# Tuning a nanobody against glutaredoxin-1

The starting design is a nanobody that rests its CDR2 and CDR3 loops against a helix and neighboring surface of glutaredoxin-1 from Rhabditida.

Starting nanobody: QLQLVESGGGLVQAGGSMRLSCAASRNIDDYAMGWHRQAPGKQRELVAKIYEDDIFYADSVKGRFTISRDNTKNTVYLQMNSLKVEDTAVYYCAALLVRNFKTYWGQGTQVTVSS

Target: MANTAVMKLSTPVLQAGATQRQQSEAKYSMFNIKMSNVKNYVDALIASKKVVVFSKSYCPYCTKARKALASFPLKEDALEWIEINERSDCSQIQDYLLSVTGSRSVPRVFIGGEFFGGGDQTAAAKQSGLLEKKLRAVAAI

The two are predicted to dock like this:
Amino acid sequence: MANTAVMKLSTPVLQAGATQRQQSEAKYSMFNIKMSNVKNYVDALIASKKVVVFSKSYCPYCTKARKALASFPLKEDALEWIEINERSDCSQIQDYLLSVTGSRSVPRVFIGGEFFGGGDQTAAAKQSGLLEKKLRAVAAI
Amino acid sequence: QLQLVESGGGLVQAGGSMRLSCAASRNIDDYAMGWHRQAPGKQRELVAKIYEDDIFYADSVKGRFTISRDNTKNTVYLQMNSLKVEDTAVYYCAALLVRNFKTYWGQGTQVTVSS
């Protein structure tokens, strides 16, 4: 049958017999697409709520942050708490969080769209009054 | 799951006092406990909250209401003094499970303050 123009574009999927260079280029492209999706997800989430926490369910430092935030009268829908340990993209989320916060560790606490700290920093900020000040500044309480 | 049962509501004269109780069906150590109220035609509002040593009061009740808890009885109290007609509402006990921020609610108890 006759050839088709733009509508018959090759997919990015590698075909049998691809060179080692072509296979490496395809793998690199798939990695970039995954990281772009994670970036978009994380950035949109951080912007969508007054307080956003990335957490793992078994982490004691996440428990510190959880307790600190639970002591305040957070407004309805002010908090988004994300458990990442069972997600298929957990490692990619931690890689992106490393790039924007300086660490892969959890928790990563964001307030007003900005990185605030980990578990110890959040607990210390509660004790010093800094956490209350920040929560009021973004109208989370 | 966790069940909360309020008691102690009723009719009281303005300037009077009343104490509400909230009995929990299990241990409340891991919960932030609170009282909310809803007046006719209004949205439900937080009145008071207690978690460990941290206590919050709405501005409208500061100095008049006192929240307390007795973890050995799995019970939370709201002592309401110097009651005003505007305190008339259904009062709800709430328990926030700190582990996952899920909230459990009681059935509510009516408080009516007459002039």

Numbering runs sequentially along each chain, not by an antibody scheme. The binder's K49, Y51, D54, V98 and R99 line the target helix from R66 to S71. At one end, binder F101 reaches target strand residues L79 and W81; at the other, binder L46 and F56 meet target loop residue P73. All structures and effects on binding here are computed, not measured.

Each step modifies the reference, the best design so far.

## Step 1: V98->W/R99->E

In CDR3, V98 touches target R66, K67 and A70, while R99 makes a backbone hydrogen bond to R66. What do tryptophan and glutamate do?

Result: A large predicted loss, with no reliable pose. Either the bulky ring or the reversed charge could be responsible.

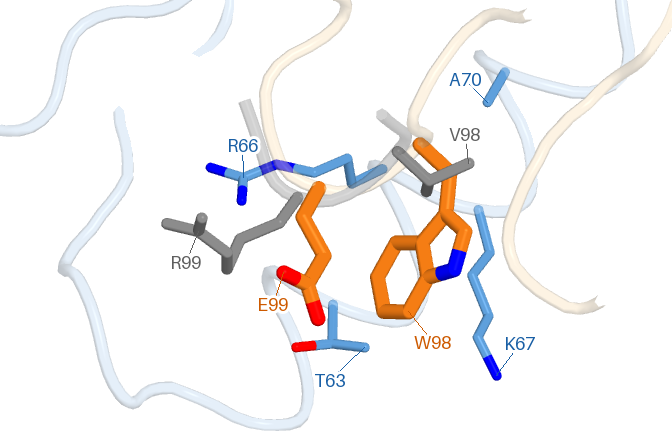
V98->W/R99->E near target T63, R66, K67 and A70, with old side chains gray, new ones orange and target residues blue. In every panel, a dashed line is a polar contact in that particular model; the discussion ignores those that don't recur across predictions.

## Step 2: V98->H

Can histidine alone replace valine against target R66, K67 and A70?

Result: The swap is predicted to diminish binding sharply, and no dependable complex emerges. Histidine's polar ring may suit this patch poorly.

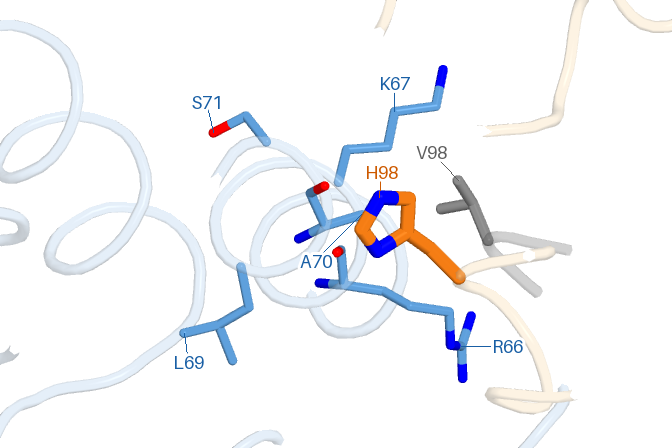
V98->H overlaid on the reference pose, near target R66, K67 and A70.

## Step 3: K49->Q

K49 in CDR2 hydrogen-bonds to the target backbone at A70 and F72. How does neutral glutamine compare?

Result: It is predicted to boost binding greatly and enters the reference. Q49 keeps the A70 bond and contacts target P73, while binder D54 gains a hydrogen bond to target S71. Glutamine probably satisfies the backbone without the cost of burying a charge.

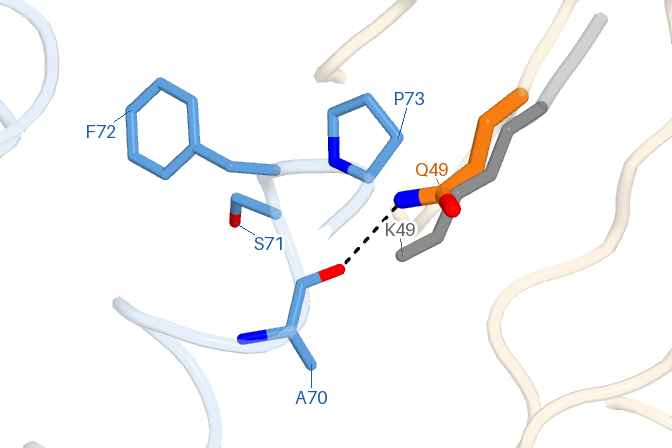
K49->Q beside target A70, S71, F72 and P73.

## Step 4: Y51->D/F101->V

Y51 in CDR2 covers target K67 and A70; F101 in CDR3 touches target R66, L69, A70, L79 and W81. What happens with smaller side chains?

Result: The pair is computed to be strongly unfavorable, without a credible pose. Lost aromatic packing is plausible, though neither swap is isolated.

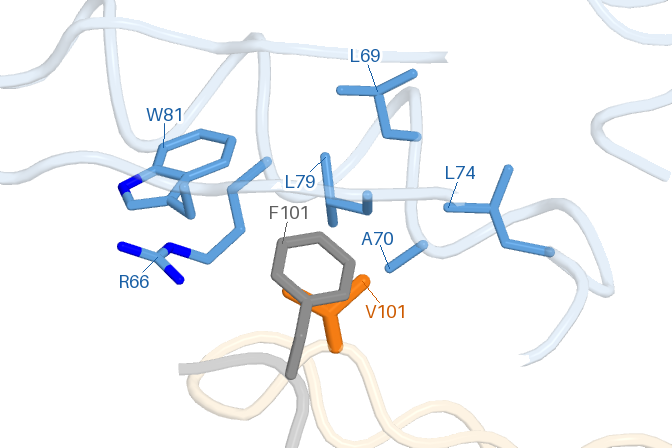
F101->V among target R66, L69, L79 and W81.

## Step 5: F56->I

F56 in CDR2 leans on target P73. Can branched isoleucine serve instead?

Result: Expected affinity falls steeply. I56 touches target F72 in place of P73, and binder F101 adds target L74. A flat ring likely fits against proline better.

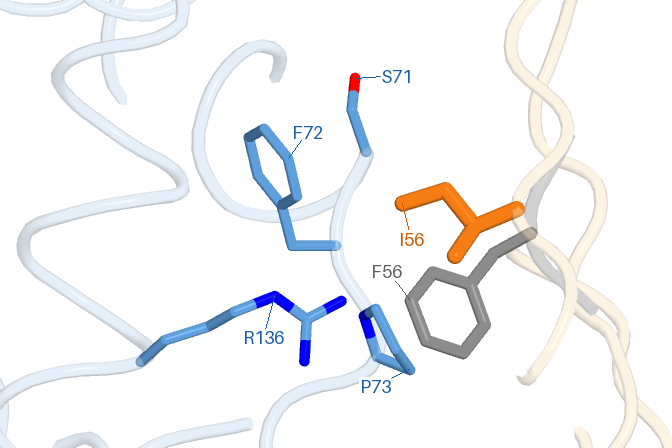
F56->I near target F72, P73 and R136.

## Step 6: F56->E/R99->V

What if glutamate replaces the ring on target P73, and valine replaces the arginine whose backbone bonds to target R66?

Result: A heavy loss is predicted, and placement becomes uncertain. A carboxylate probably substitutes poorly for nonpolar packing, although V99 may contribute.

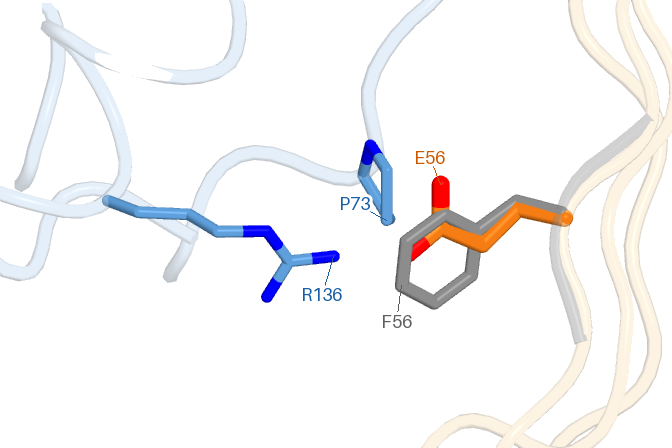
F56->E overlaid on the reference pose, near target P73 and R136.

## Step 7: V98->W

With binder R99 retained, how does tryptophan fare at valine's contact with target R66, K67 and A70?

Result: It is computed to be highly unfavorable, again without a trustworthy pose. Step 1's charge reversal is thus unnecessary for a loss; the double ring may simply fit badly.

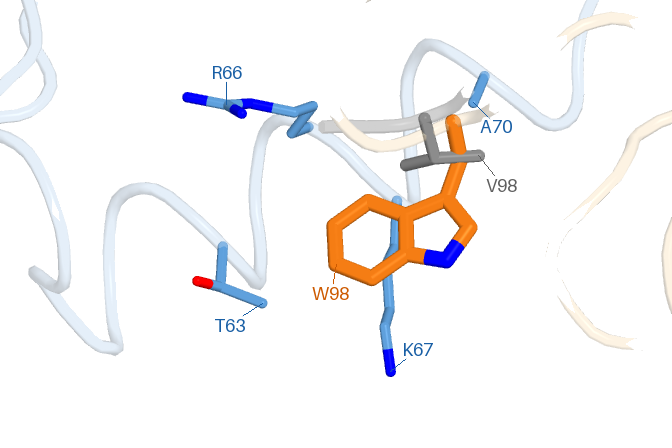
V98->W beside target T63, R66, K67 and A70.

## Step 8: F56->L/R99->D

F56 meets target P73, and R99's backbone bonds to target R66. What follows from leucine and aspartate?

Result: Together they are expected to reduce affinity severely, and no convincing arrangement is found. Ring removal and charge reversal are both possible causes.

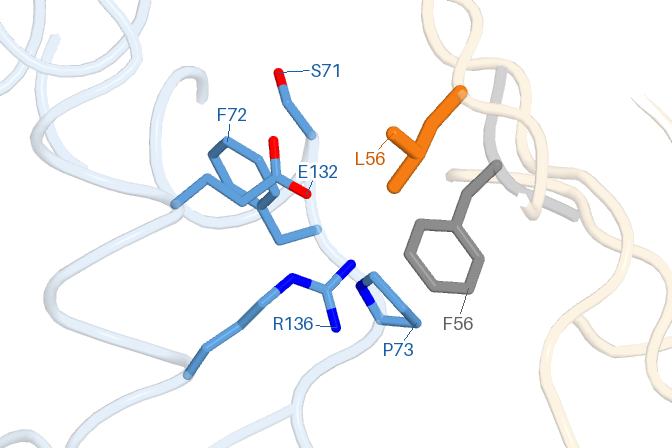
F56->L near target F72, P73, E132 and R136.

## Step 9: Q49->W/D53->E

Q49 bonds to target A70's backbone and touches P73; D53, also in CDR2, has no lasting contact. What does enlarging both do?

Result: A predicted gain, and both swaps carry forward. W49 keeps glutamine's contacts and adds target F72, binder F56 reaches target R136, and E53 stays unengaged. Tryptophan plausibly combines a hydrogen-bond donor with broader packing, but its contribution is not isolated.

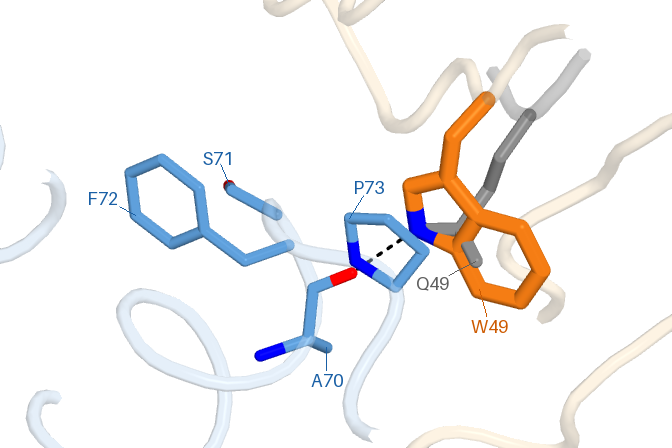
Q49->W against target A70, F72 and P73.

## Step 10: Y51->F/V98->Y

Y51 lies on target K67, A70 and S71, and V98 on R66, K67 and A70. How do phenylalanine and tyrosine compare?

Result: Predicted binding is essentially unchanged, so the reference stays. F51 keeps the same partners, suggesting the hydroxyl is dispensable. Y98 retains R66 and K67 but loses A70. In this background, size alone evidently does not exclude a residue at 98.

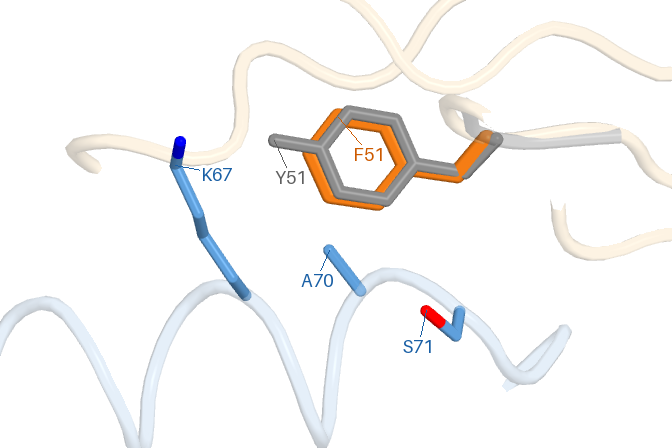
Y51->F over target K67, A70 and S71.

## Step 11: W49->F

W49 bonds to target A70's backbone while covering F72 and P73. Can another aromatic residue stand in?

Result: Phenylalanine is predicted to diminish binding greatly. It touches target S71, F72 and P73 but cannot donate the hydrogen bond, which probably explains much of the loss. Binder Y51 also releases target K67, and binder F56 leaves target I141.

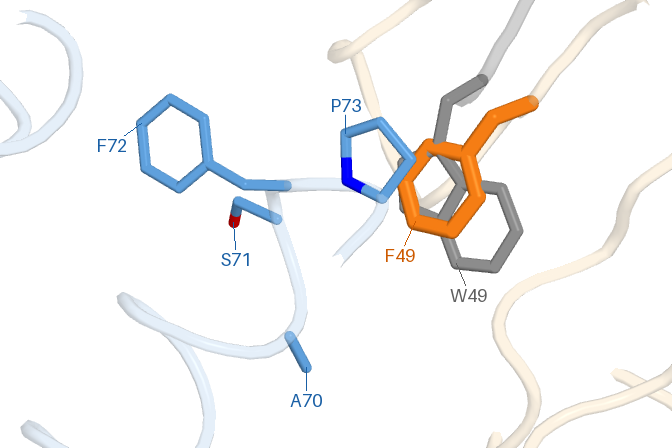
W49->F beside target A70, S71, F72 and P73.

## Step 12: E52->L/V98->L

E52 in CDR2 forms a salt bridge with target K67, and V98 contacts target R66, K67 and A70. What if both become leucine?

Result: The predicted loss is large. L52 disengages, while L98 makes a backbone hydrogen bond to R66 and packs only against A70. The missing salt bridge, reduced packing or both may matter.

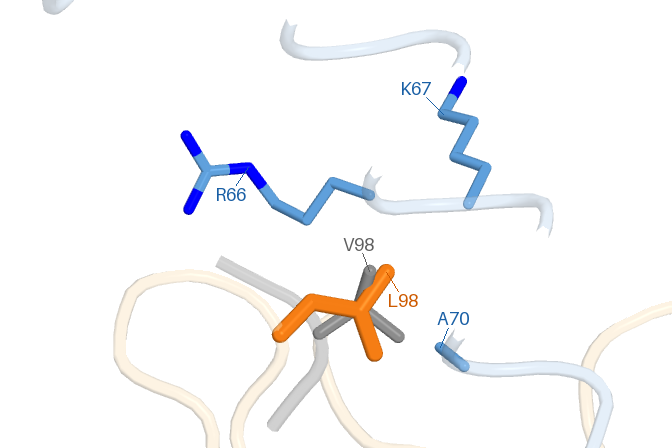
V98->L near target R66, K67 and A70.

## Step 13: F101->R

F101 now nestles among target R66, A70, L79 and W81. How does arginine fare there?

Result: It is expected to reduce affinity drastically. The pose shifts, and R101 retains only L79. A positive charge likely suits neither the hydrophobic patch nor nearby target R66.

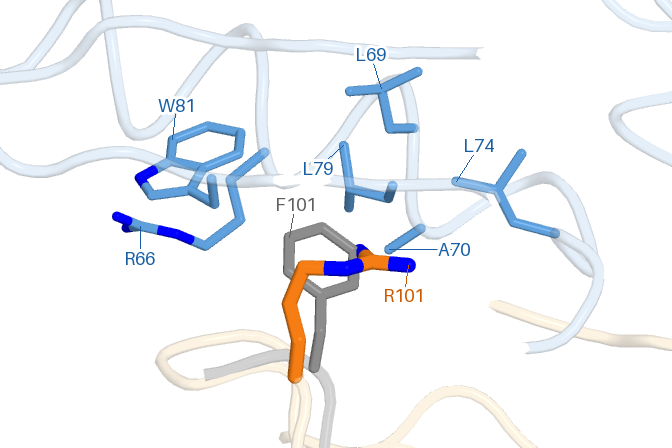
F101->R among target R66, A70, L79 and W81.

## Step 14: L97->D/F101->M

L97 in CDR3 has no stable target partner, whereas F101 touches target R66, A70, L79 and W81. What do aspartate and methionine bring?

Result: The pair is expected to enhance affinity and joins the reference. M101 keeps R66, L79 and W81; D97 makes no persistent contact. Binder A32 and L96 now touch target A70, and framework R44 forms a salt bridge with target E76. Binder E52 loses its bridge to target K67, and F56 leaves target R136 and I141. Flexible methionine may let the interface resettle, but neither swap can be credited alone.

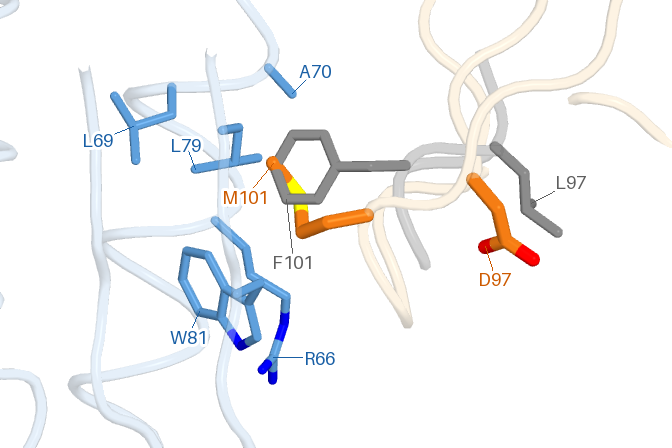
L97->D/F101->M with target R66, A70, L79 and W81.

## Step 15: L96->D

L96 in CDR3 rests on target A70. What does aspartate do here?

Result: A major predicted loss, leaving no reliable pose. Unlike position 97, this one contacts the target, so a charge probably becomes buried against alanine's methyl group.

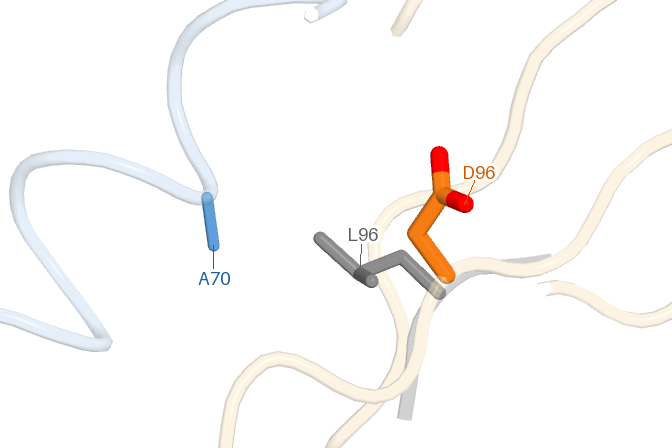
L96->D overlaid on the reference pose, beside target A70.

## Step 16: D54->G/F56->P

D54 in CDR2 touches and hydrogen-bonds to target S71 and pairs with K126; F56 contacts target F72, P73 and E132. How do glycine and proline compare?

Result: They are computed to be very unfavorable. G54 disengages and P56 only grazes S71. Lost side-chain interactions and altered backbone geometry could both contribute.

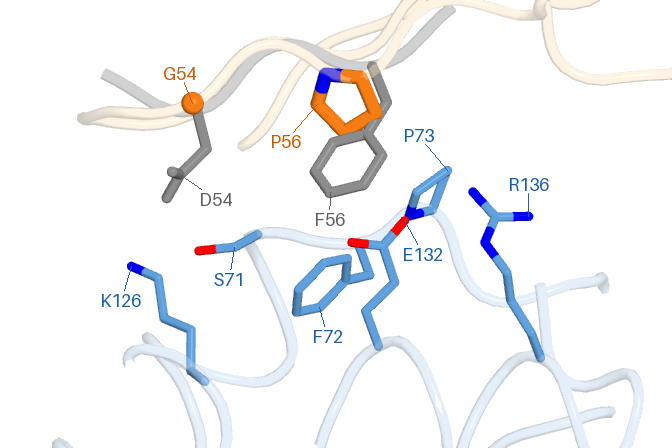
D54->G/F56->P near target S71, F72, P73 and K126.

## Step 17: E53->D/D54->Y

E53 lacks a steady partner, while D54 bonds to target S71 and K126. What happens when the first shortens and the second turns aromatic?

Result: The pair is predicted to diminish binding. D53 remains unengaged, and Y54 lies against target S71, F72 and K126. That packing apparently cannot replace the hydrogen bond and salt bridge, though the swaps are not separated.

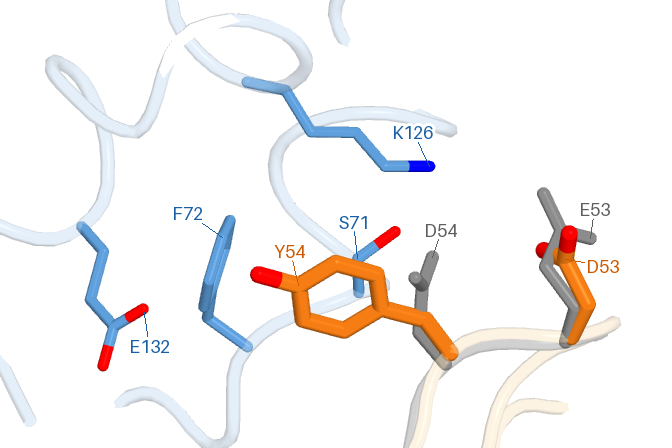
E53->D/D54->Y near target S71, F72, K126 and E132.

## What this target wants

The best design comes from step 14. It carries K49->W/D53->E/L97->D/F101->M, with a confidently modelled interface and a large predicted gain over the start.

Final nanobody: QLQLVESGGGLVQAGGSMRLSCAASRNIDDYAMGWHRQAPGKQRELVAWIYEEDIFYADSVKGRFTISRDNTKNTVYLQMNSLKVEDTAVYYCAALDVRNMKTYWGQGTQVTVSS

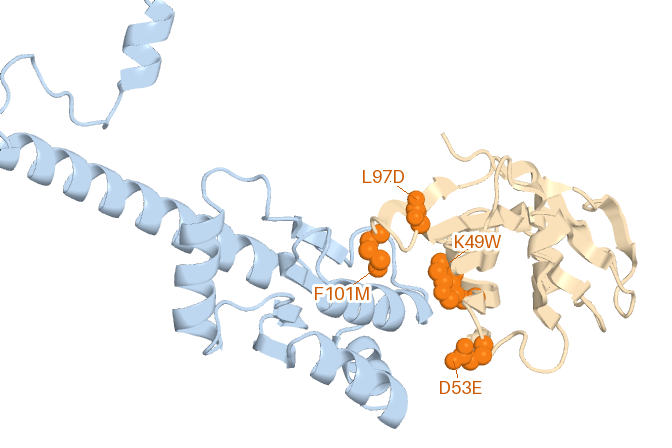
The final complex, with the target pale blue, the binder pale orange and side chains differing from the start as orange spheres.

In CDR2, the predictions favor a neutral hydrogen-bond donor at 49 that reaches target A70's backbone and covers the adjoining loop. They also favor aromatic rings at 51, over the target helix, and at 56, against target P73, with aspartate at 54 for target S71 and K126.

In CDR3, they favor leucine at 96 and valine at 98 around target A70, and methionine or phenylalanine at 101 against target L79 and W81. The framework completes the modelled interface, with L46 on target P73 and with R44 and W105 at target E76.

The predictions argue against aspartate at binder position 96, arginine at 101, tryptophan or histidine at 98, and removing either the donor at 49 or the ring at 56.